Scientist: How does a binder grip a site where exposed leucine and proline sit among glutamates, offering both greasy patches and charge? The target is a DUF3221 domain-containing protein from Longimicrobium sp.

Target sequence: MNRMWILLAAALAAGCGMPSAATLPDEAPSIEGTIQQSSAILAGRRILVEATTPVAGREPAAYITVLPGADVLAGSGETVVRASADELVAGARVRVWFTGPVAESLPVQATAGPVLILR

Starting nanobody: EVQLLESGGGLVQAGDSLRLSCAASGRTSSLKVMGWFRQAPGKEREFVAAIYLNTGRTYYADSVKGRFTISRDNAKNTVYLQMNSLKPEDTAIYYCAAIARFTPGSRGDLEAWNYWGQGTQVTVSS

Computed backbone of the complex, before any changes:
């Protein structure tokens, strides 16, 4: 096999997003809690997350839209792997970083950047 | 079910302060948010303030920010609305409201609030 196979293997390792998919934002998540509701919608998936340990000054609950292109990751330690949005079900524990504007509803409505499923 | 009972309304002069109370009774452990709305004669009922009961996170309508403070006493299942620097425009029936079940919607959507009190009158004369 020629050098294209070596490049494809290296590109698959890099293209799997192991360096970038294994890294989460440095800042604290916008919300950490348990999914209470999860629904498929035309734009992807909408989840209601309620904080596991409420923290003063942070949002205690949020309706979050998870678009099809969102980075859904899973982990139980220092490293994470890609996961499916199909795992975003009621009872799942997650960390979510919001992206874009946050609507001032009760609870707030936001769009997910990365989502980490805590396994 | 949950019952909400407001108290503390009355007649005051512009610039005065007044403190409203709302006591919740019944299955209060289900409550997540309590808040206040008001309705002036001939106007729609409008959002005033809300508080998450578990964290104390608060929200205010722009018209009352800096003058009104919502607070809670979870041991008594009671929320308060401290109203300072009252204006004639604050004259209204004030309603306590509560959320036990979240739905998507703006905080001013009356349908998002599961329980309502009967209201207490606040009248601010000039």
């Amino acid at each position: 096999m020629n050098r294209m196979w070596i490049l494809l293997a290296a590109a698959l390792a890099a293209g799997c997003g192991m360096p970038s998919a294994a890294t989460l934002p440095d800042e604290a998540p916008s919300i950490e809690g348990t999914i209470q509701q999860s629904s498929a919608i035309l734009a992807g998936r909408r989840i209601l997350v309620e904080a596991t340990t409420p923290v003063a000054g942070r949002e205690p609950a949020a309706y979050i839209t998870v678009l099809p292109g969102a980075d859904v990751l899973a982990g139980s330690g220092e490293t994470v792997v890609r996961a499916s949005a199909d795992e975003l079900v009621a009872g799942a524990r997650v960390r979510v970083w919001f992206t874009g504007p946050v609507a001032e509803s009760l609870p707030v409505q936001a769009t997910a950047g990365p989502v980490l499923i805590l396994r | 079910e949950v019952q909400l009972l407001e108290s503390g309304g009355g007649l005051v002069q512009a610039g005065d302060s007044l403190r409203l109370s709302c006591a919740a009774s019944g299955r209060t452990s289900s409550l997540k948010v309590m808040g206040w709305f008001r309705q002036a004669p001939g106007k729609e009922r409008e959002f005033v303030a809300a508080i998450y009961l578990n964290t104390g996170r608060t929200y205010y309508a722009d018209s009352v920010k800096g003058r009104f403070t919502i607070s809670r006493d979870n041991a008594k299942n009671t929320v308060y609305l401290q109203m300072n620097s009252l204006k004639p425009e604050d004259t209204a029936i004030y309603y306590c409201a509560a959320i036990a079940r979240f739905t998507p919607g703006s905080r001013g959507d009356l349908e998002a609030w599961n329980y309502w009190g009967q209201g207490t009158q606040v009248t601010v004369s000039s």

Colleague: Its loops have to cover those patches while leaving polar groups with partners. All structures and binding changes here are computed predictions, not measurements. Numbering runs sequentially along each chain, not by an antibody scheme, and substitutions always refer to the binder.

Scientist: Would Y52P be a step backward?

Colleague: Yes, predicted binding worsens sharply. The binder's Y52, in CDR2, rests against target P60 and L106, and with proline the candidate has no reliable pose. Losing the ring while constraining the backbone probably undermines that contact.

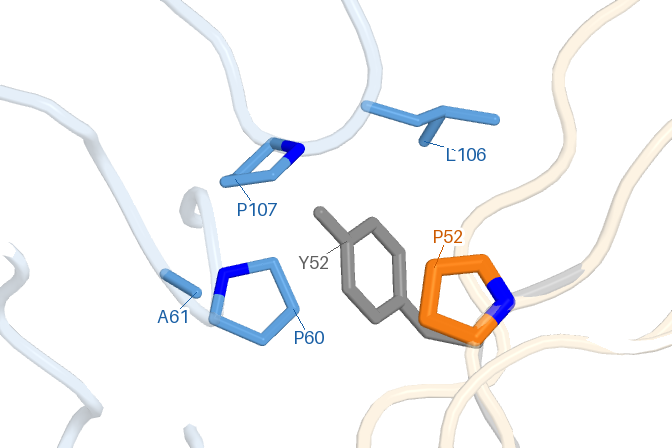
Y52P, overlaid on the earlier pose near target P60 and L106, with the old side chain gray, the new one orange and target residues blue. In every panel, a dashed line is a polar contact in that particular model; only those that persist from model to model count as bonds in the text.

Scientist: Is the F102L candidate predicted to bind more strongly?

Colleague: No, more weakly. In CDR3, phenylalanine lies against target L48, A61 and P107, with a backbone hydrogen bond to target Y63. Leucine touches target E50 and P107 instead and lacks that bond, so it may fit this setting less well.

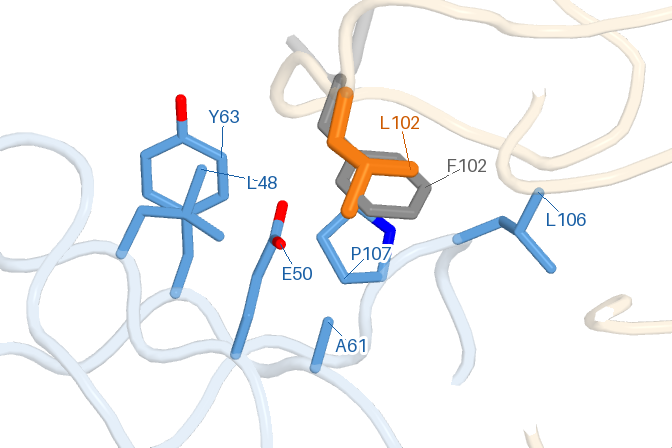
F102L near target L48, E50, A61, Y63 and P107.

Scientist: Does P104Y enhance predicted binding?

Colleague: Yes, it does. This CDR3 proline touches only target Y63, whereas tyrosine also reaches target R46 and Q109 and hydrogen-bonds to the latter. The binder's F102 and G105 gain backbone bonds to target Q37 and Q109, respectively. A broad ring with a polar tip seems to suit these strands, and this becomes the current lead.

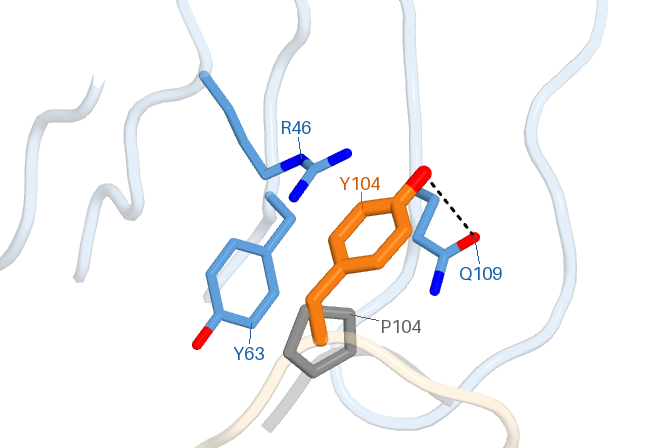
P104Y beside target R46, Y63 and Q109.

Scientist: What is the impact of Y52F+Y59F+T103V?

Colleague: Predicted binding strength drops steeply. The binder's F52 keeps its packing, but F59 loses the hydrogen bond to target E59 and only grazes target L106. In CDR3, V103 lacks threonine's backbone bond to target Y63. Each substitution removes a hydroxyl, and their costs can't be separated.

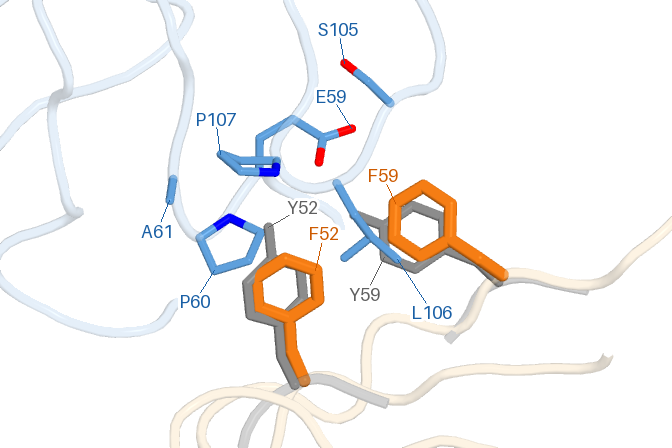
Y52F and Y59F near target E59, P60 and L106.

Scientist: Would F102L be a setback with the binder's Y104 in place?

Colleague: Yes, a large one in the prediction. Leucine keeps target E50 and P107 but gives up L48, A61 and the backbone bonds to Q37 and Y63. The binder's W113 also leaves target L106, suggesting that CDR3 sits less snugly.

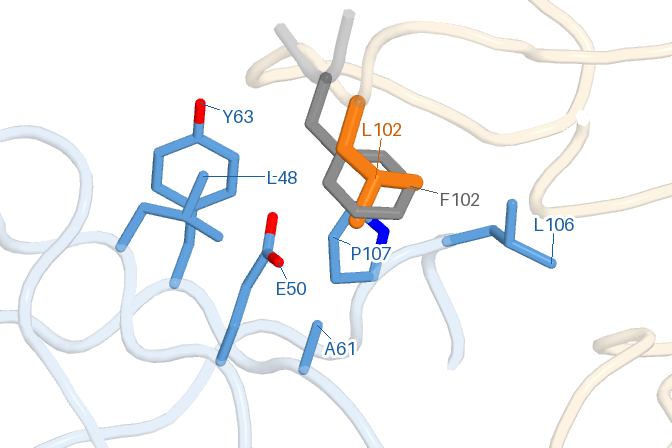
F102L near target L48, A61, Y63 and P107.

Scientist: Is T55S+Y59H+F102L expected to bind more strongly?

Colleague: Yes, it appears stronger and becomes the current lead. In CDR2, S55 keeps target P60 but releases P54, while H59 switches its hydrogen bond from target E59 to E104. The binder's R57 adds a salt bridge to that same E104. This time L102 retains its backbone bonds to target Q37 and Y63. The CDR2 changes may accommodate leucine, though neither is tested alone.

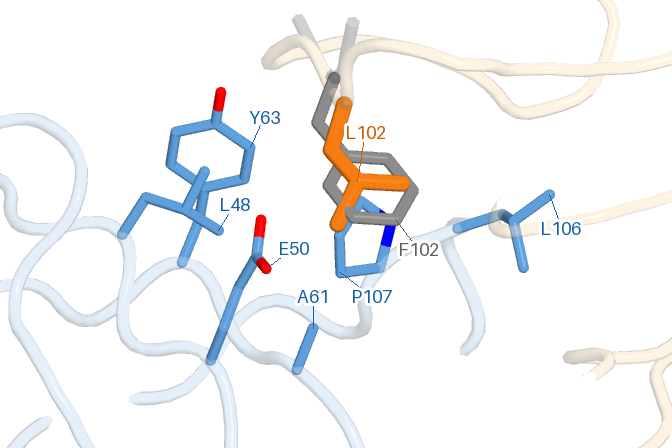
F102L in the triple substitution, near target L48, E50, Y63 and P107.

Scientist: Does the reversion Y104P improve modelled binding?

Colleague: No, it reduces it. Proline keeps only its packing against target Y63, and the binder's L102 and G105 lose backbone bonds to target Y63 and Q109. Tyrosine apparently helps seat its neighbors too.

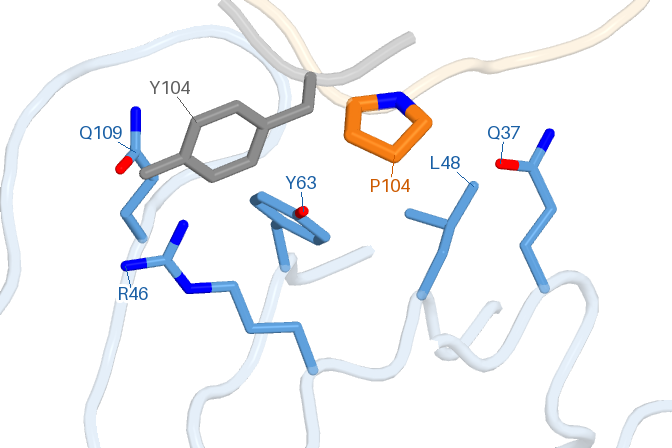
Y104P beside target R46, Y63 and Q109.

Scientist: How does R107F affect binding?

Colleague: Predicted strength falls heavily. This CDR3 arginine pairs with the charge and backbone of target E104 while lying against target L106. Phenylalanine could offer only the greasy part, which may be why no dependable pose emerges.

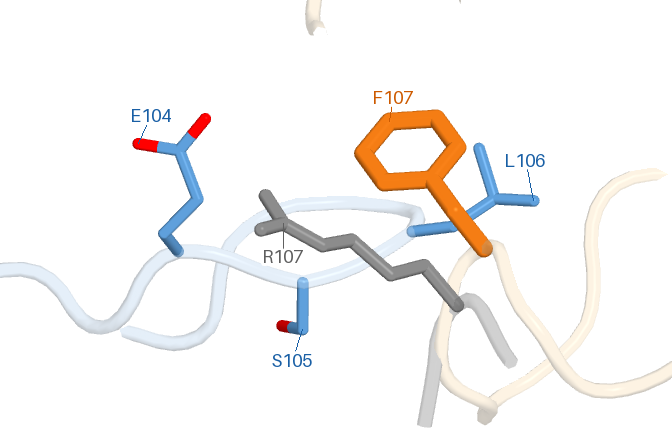
R107F near target E104, S105 and L106.

Scientist: Would Y52F+R57H be a step backward?

Colleague: Yes, predicted binding worsens. The binder's F52 keeps its contacts and adds target P107. Its H57 hydrogen-bonds to target E59 and the backbone of A56 and R58, but arginine's salt bridges to target E59 and E104 are gone. Lost charge pairing could be responsible, as could the missing tyrosine hydroxyl.

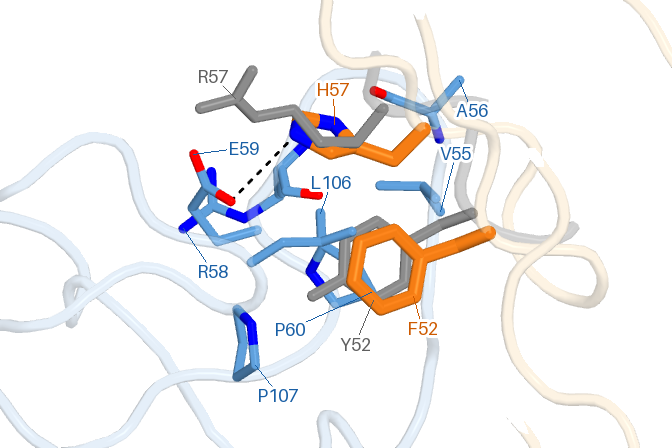
R57H and Y52F near target A56, R58, E59, P60 and L106.

Scientist: Is S55E+Y104M predicted to bind more tightly?

Colleague: No, far more weakly. The binder's E55 adds target P54 but brings negative charge toward an acidic loop. Its M104 spreads over target Q37, R46, I47, L48 and Y63, yet lacks tyrosine's hydrogen bonds to Y63 and Q109. Either change might outweigh the extra packing.

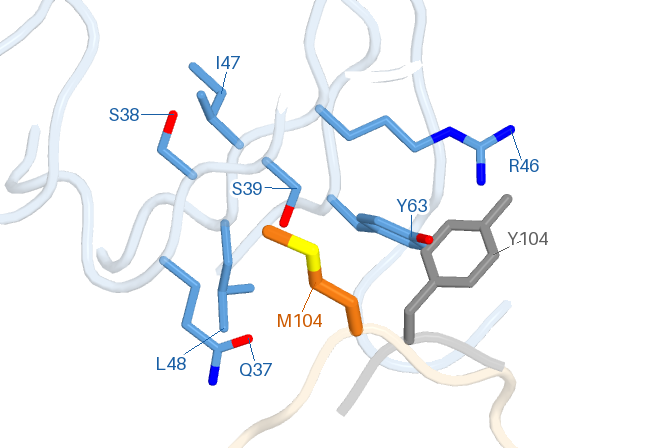
Y104M among target Q37, R46, I47, L48 and Y63.

Scientist: Does Y52F+S55D+I99M strengthen the modelled interaction?

Colleague: No, it weakens it greatly, and no trustworthy pose remains. In the current lead, the binder's Y52 and S55 both meet target P60, while I99 in CDR3 only brushes target L106. Aspartate near the target's glutamates is one suspect, but the cause is unresolved.

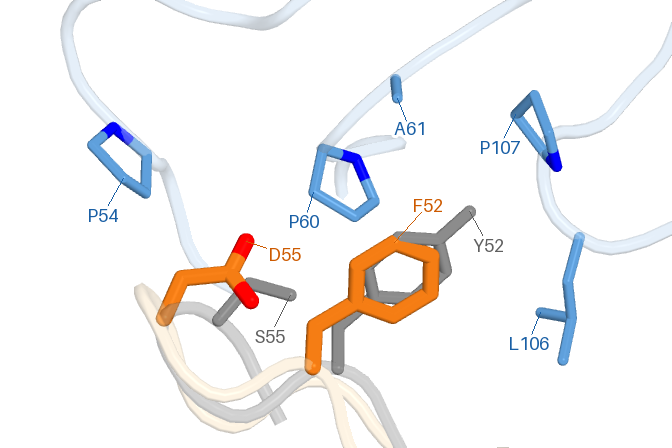
Y52F and S55D near target P54, P60 and L106.

Scientist: What does N54S+A112G do?

Colleague: Predicted binding strength increases, making this the current lead. In CDR2, S54 settles against target P54, which asparagine hardly reaches. The binder's S55 gains hydrogen bonds to the backbone of target G57 and R58, although its R57 loses the bridge to target E104. A smaller side chain may let the loops nestle together. Binder position 112 has no stable contact either way, but glycine could help indirectly, so the credit stays with the pair.

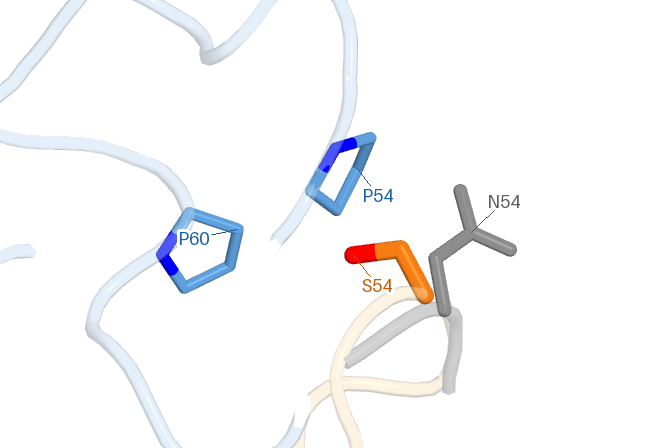
N54S beside target P54 and P60.

Scientist: Would Y52F+L102I+G105L set the binder back?

Colleague: Yes, severely in the prediction. The binder's F52 and I102 still pack, but I102 lacks the backbone bonds to target Q37 and Y63. Its L105 bonds to target L106 in place of Q109, and S55 loses its hydrogen bonds to the target loop. The added hydrophobic contact apparently doesn't compensate.

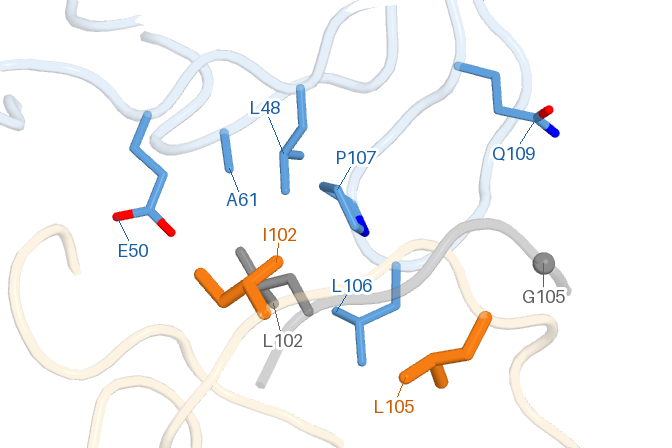
L102I and G105L near target L48, L106, P107 and Q109.

Scientist: Is S55I expected to bind more strongly?

Colleague: No, much more weakly. Isoleucine touches target P54 and P60 but forfeits the bonds to the backbone of target G57 and R58. The binder's S54 also leaves target P54. This spot seems to favor a small hydrogen-bonding residue over greasy bulk.

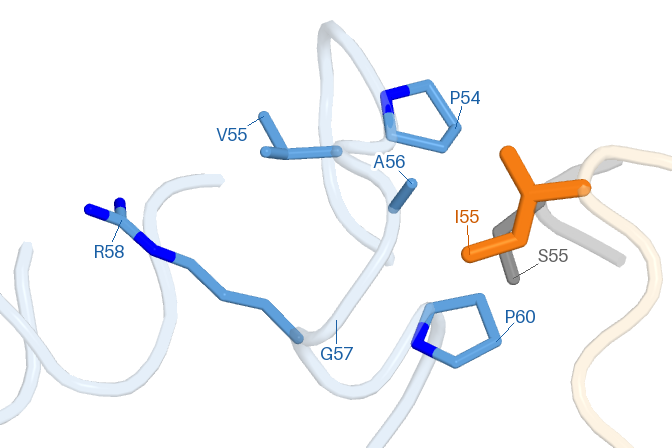
S55I near target P54, G57, R58 and P60.

Scientist: Does Y52I+S55K+L102I enhance predicted binding?

Colleague: No, it reduces it drastically, leaving no credible pose. Together these remove the ring over target P60 and L106, replace the small serine at the target loop, and add branching beside the CDR3 backbone. Any of them could contribute.

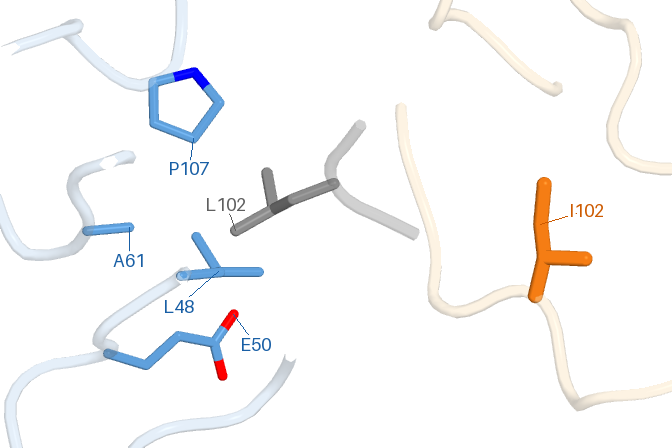
L102I, overlaid on the earlier pose near target L48, E50 and P107.

Scientist: What is the effect of H59Y+Y104F?

Colleague: Predicted binding strength decreases greatly. The binder's Y59 bonds to target E59 and touches L106, just as histidine now does. Its F104 keeps the ring packing but loses hydrogen bonds to target Q109 and Y63, and its S55 loses its loop bonds. The missing hydroxyl plausibly matters, but isn't isolated.

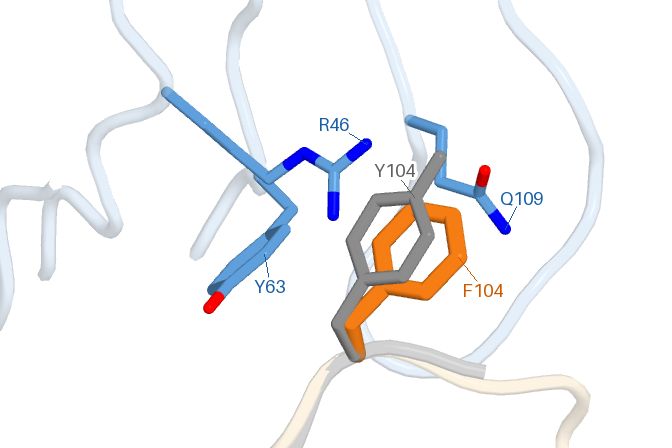
Y104F beside target R46, Y63 and Q109.

Scientist: Would Y52W+R107G be a step backward?

Colleague: Yes, modelled binding is far worse. The binder's W52 extends to target A61 and P107, but G107 loses the salt bridge to target E104 and scarcely meets L106. The loop bonds from binder S55 also disappear. The larger ring may displace CDR2, or simply fail to offset the loss of arginine.

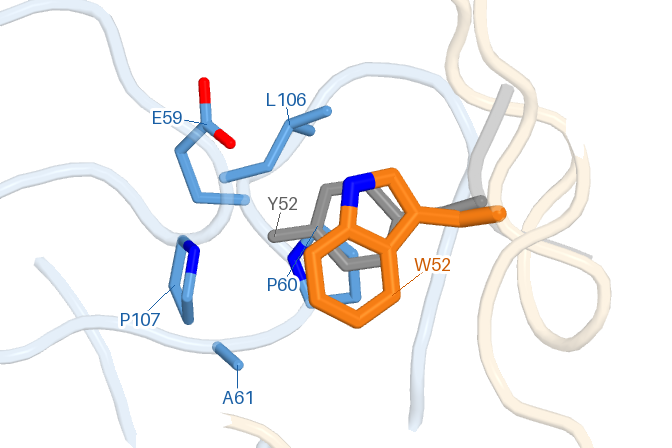
Y52W near target P60, A61, L106 and P107.

Scientist: Is L102I alone predicted to bind more strongly?

Colleague: No, far more weakly, with no convincing pose. Leucine lies against target L48, E50 and P107 while its backbone bonds to Q37 and Y63. Isoleucine branches closer to the backbone, which may disturb that arrangement.

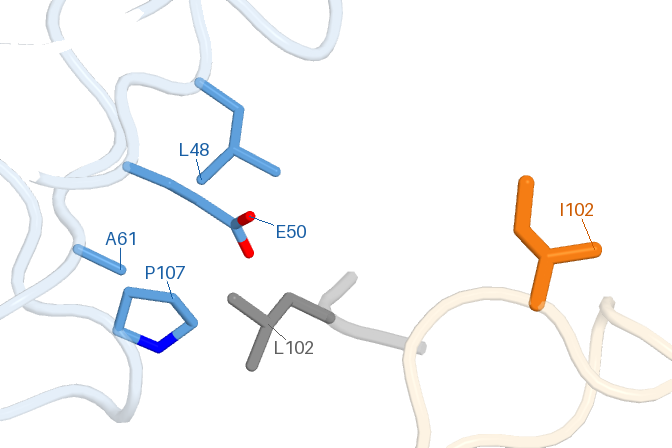
L102I, overlaid on the earlier pose near target L48, E50, A61 and P107.

Scientist: Which design comes out best overall?

Colleague: The one carrying N54S+T55S+Y59H+F102L+P104Y+A112G. It is predicted to bind far better than the start, with a confidently modelled interface.

Final sequence: EVQLLESGGGLVQAGDSLRLSCAASGRTSSLKVMGWFRQAPGKEREFVAAIYLSSGRTHYADSVKGRFTISRDNAKNTVYLQMNSLKPEDTAIYYCAAIARLTYGSRGDLEGWNYWGQGTQVTVSS

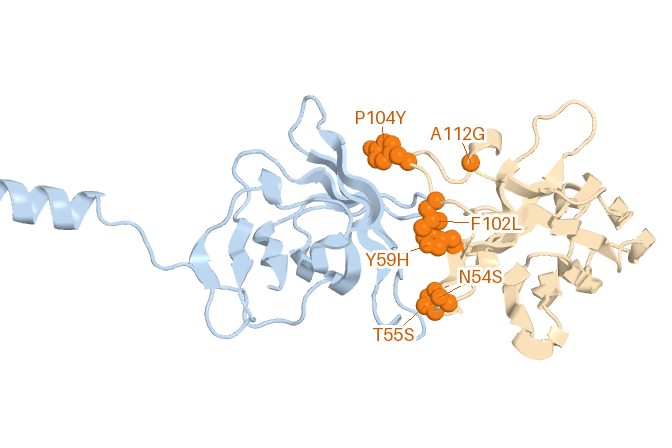
The final complex, with the target pale blue, the binder pale orange and side chains that differ from the start as orange spheres.

Scientist: So what does this target want from a binder?

Colleague: Along the target's strands, the predictions favor tyrosine at binder position 104, covering target R46 and Y63 and bonding to Q109, with glycine beside it at 105. Binder position 102 needs a hydrophobic residue that preserves backbone bonds to target Q37 and Y63. Leucine serves only alongside the CDR2 changes, and isoleucine fares badly.

At the target's loops, they favor binder Y52 over target P60 and L106, small serines at binder positions 54 and 55, and a hydrogen-bonding ring such as histidine at 59. The target's E50, E59 and E104 are met by the binder's K32, R57 and R107, respectively, with framework K65 also pairing with E104.

They argue against replacing the binder's Y52 or R107, putting bulk or charge at its position 55, and trading hydrogen bonds for more greasy contact, though much of that evidence comes from combined substitutions.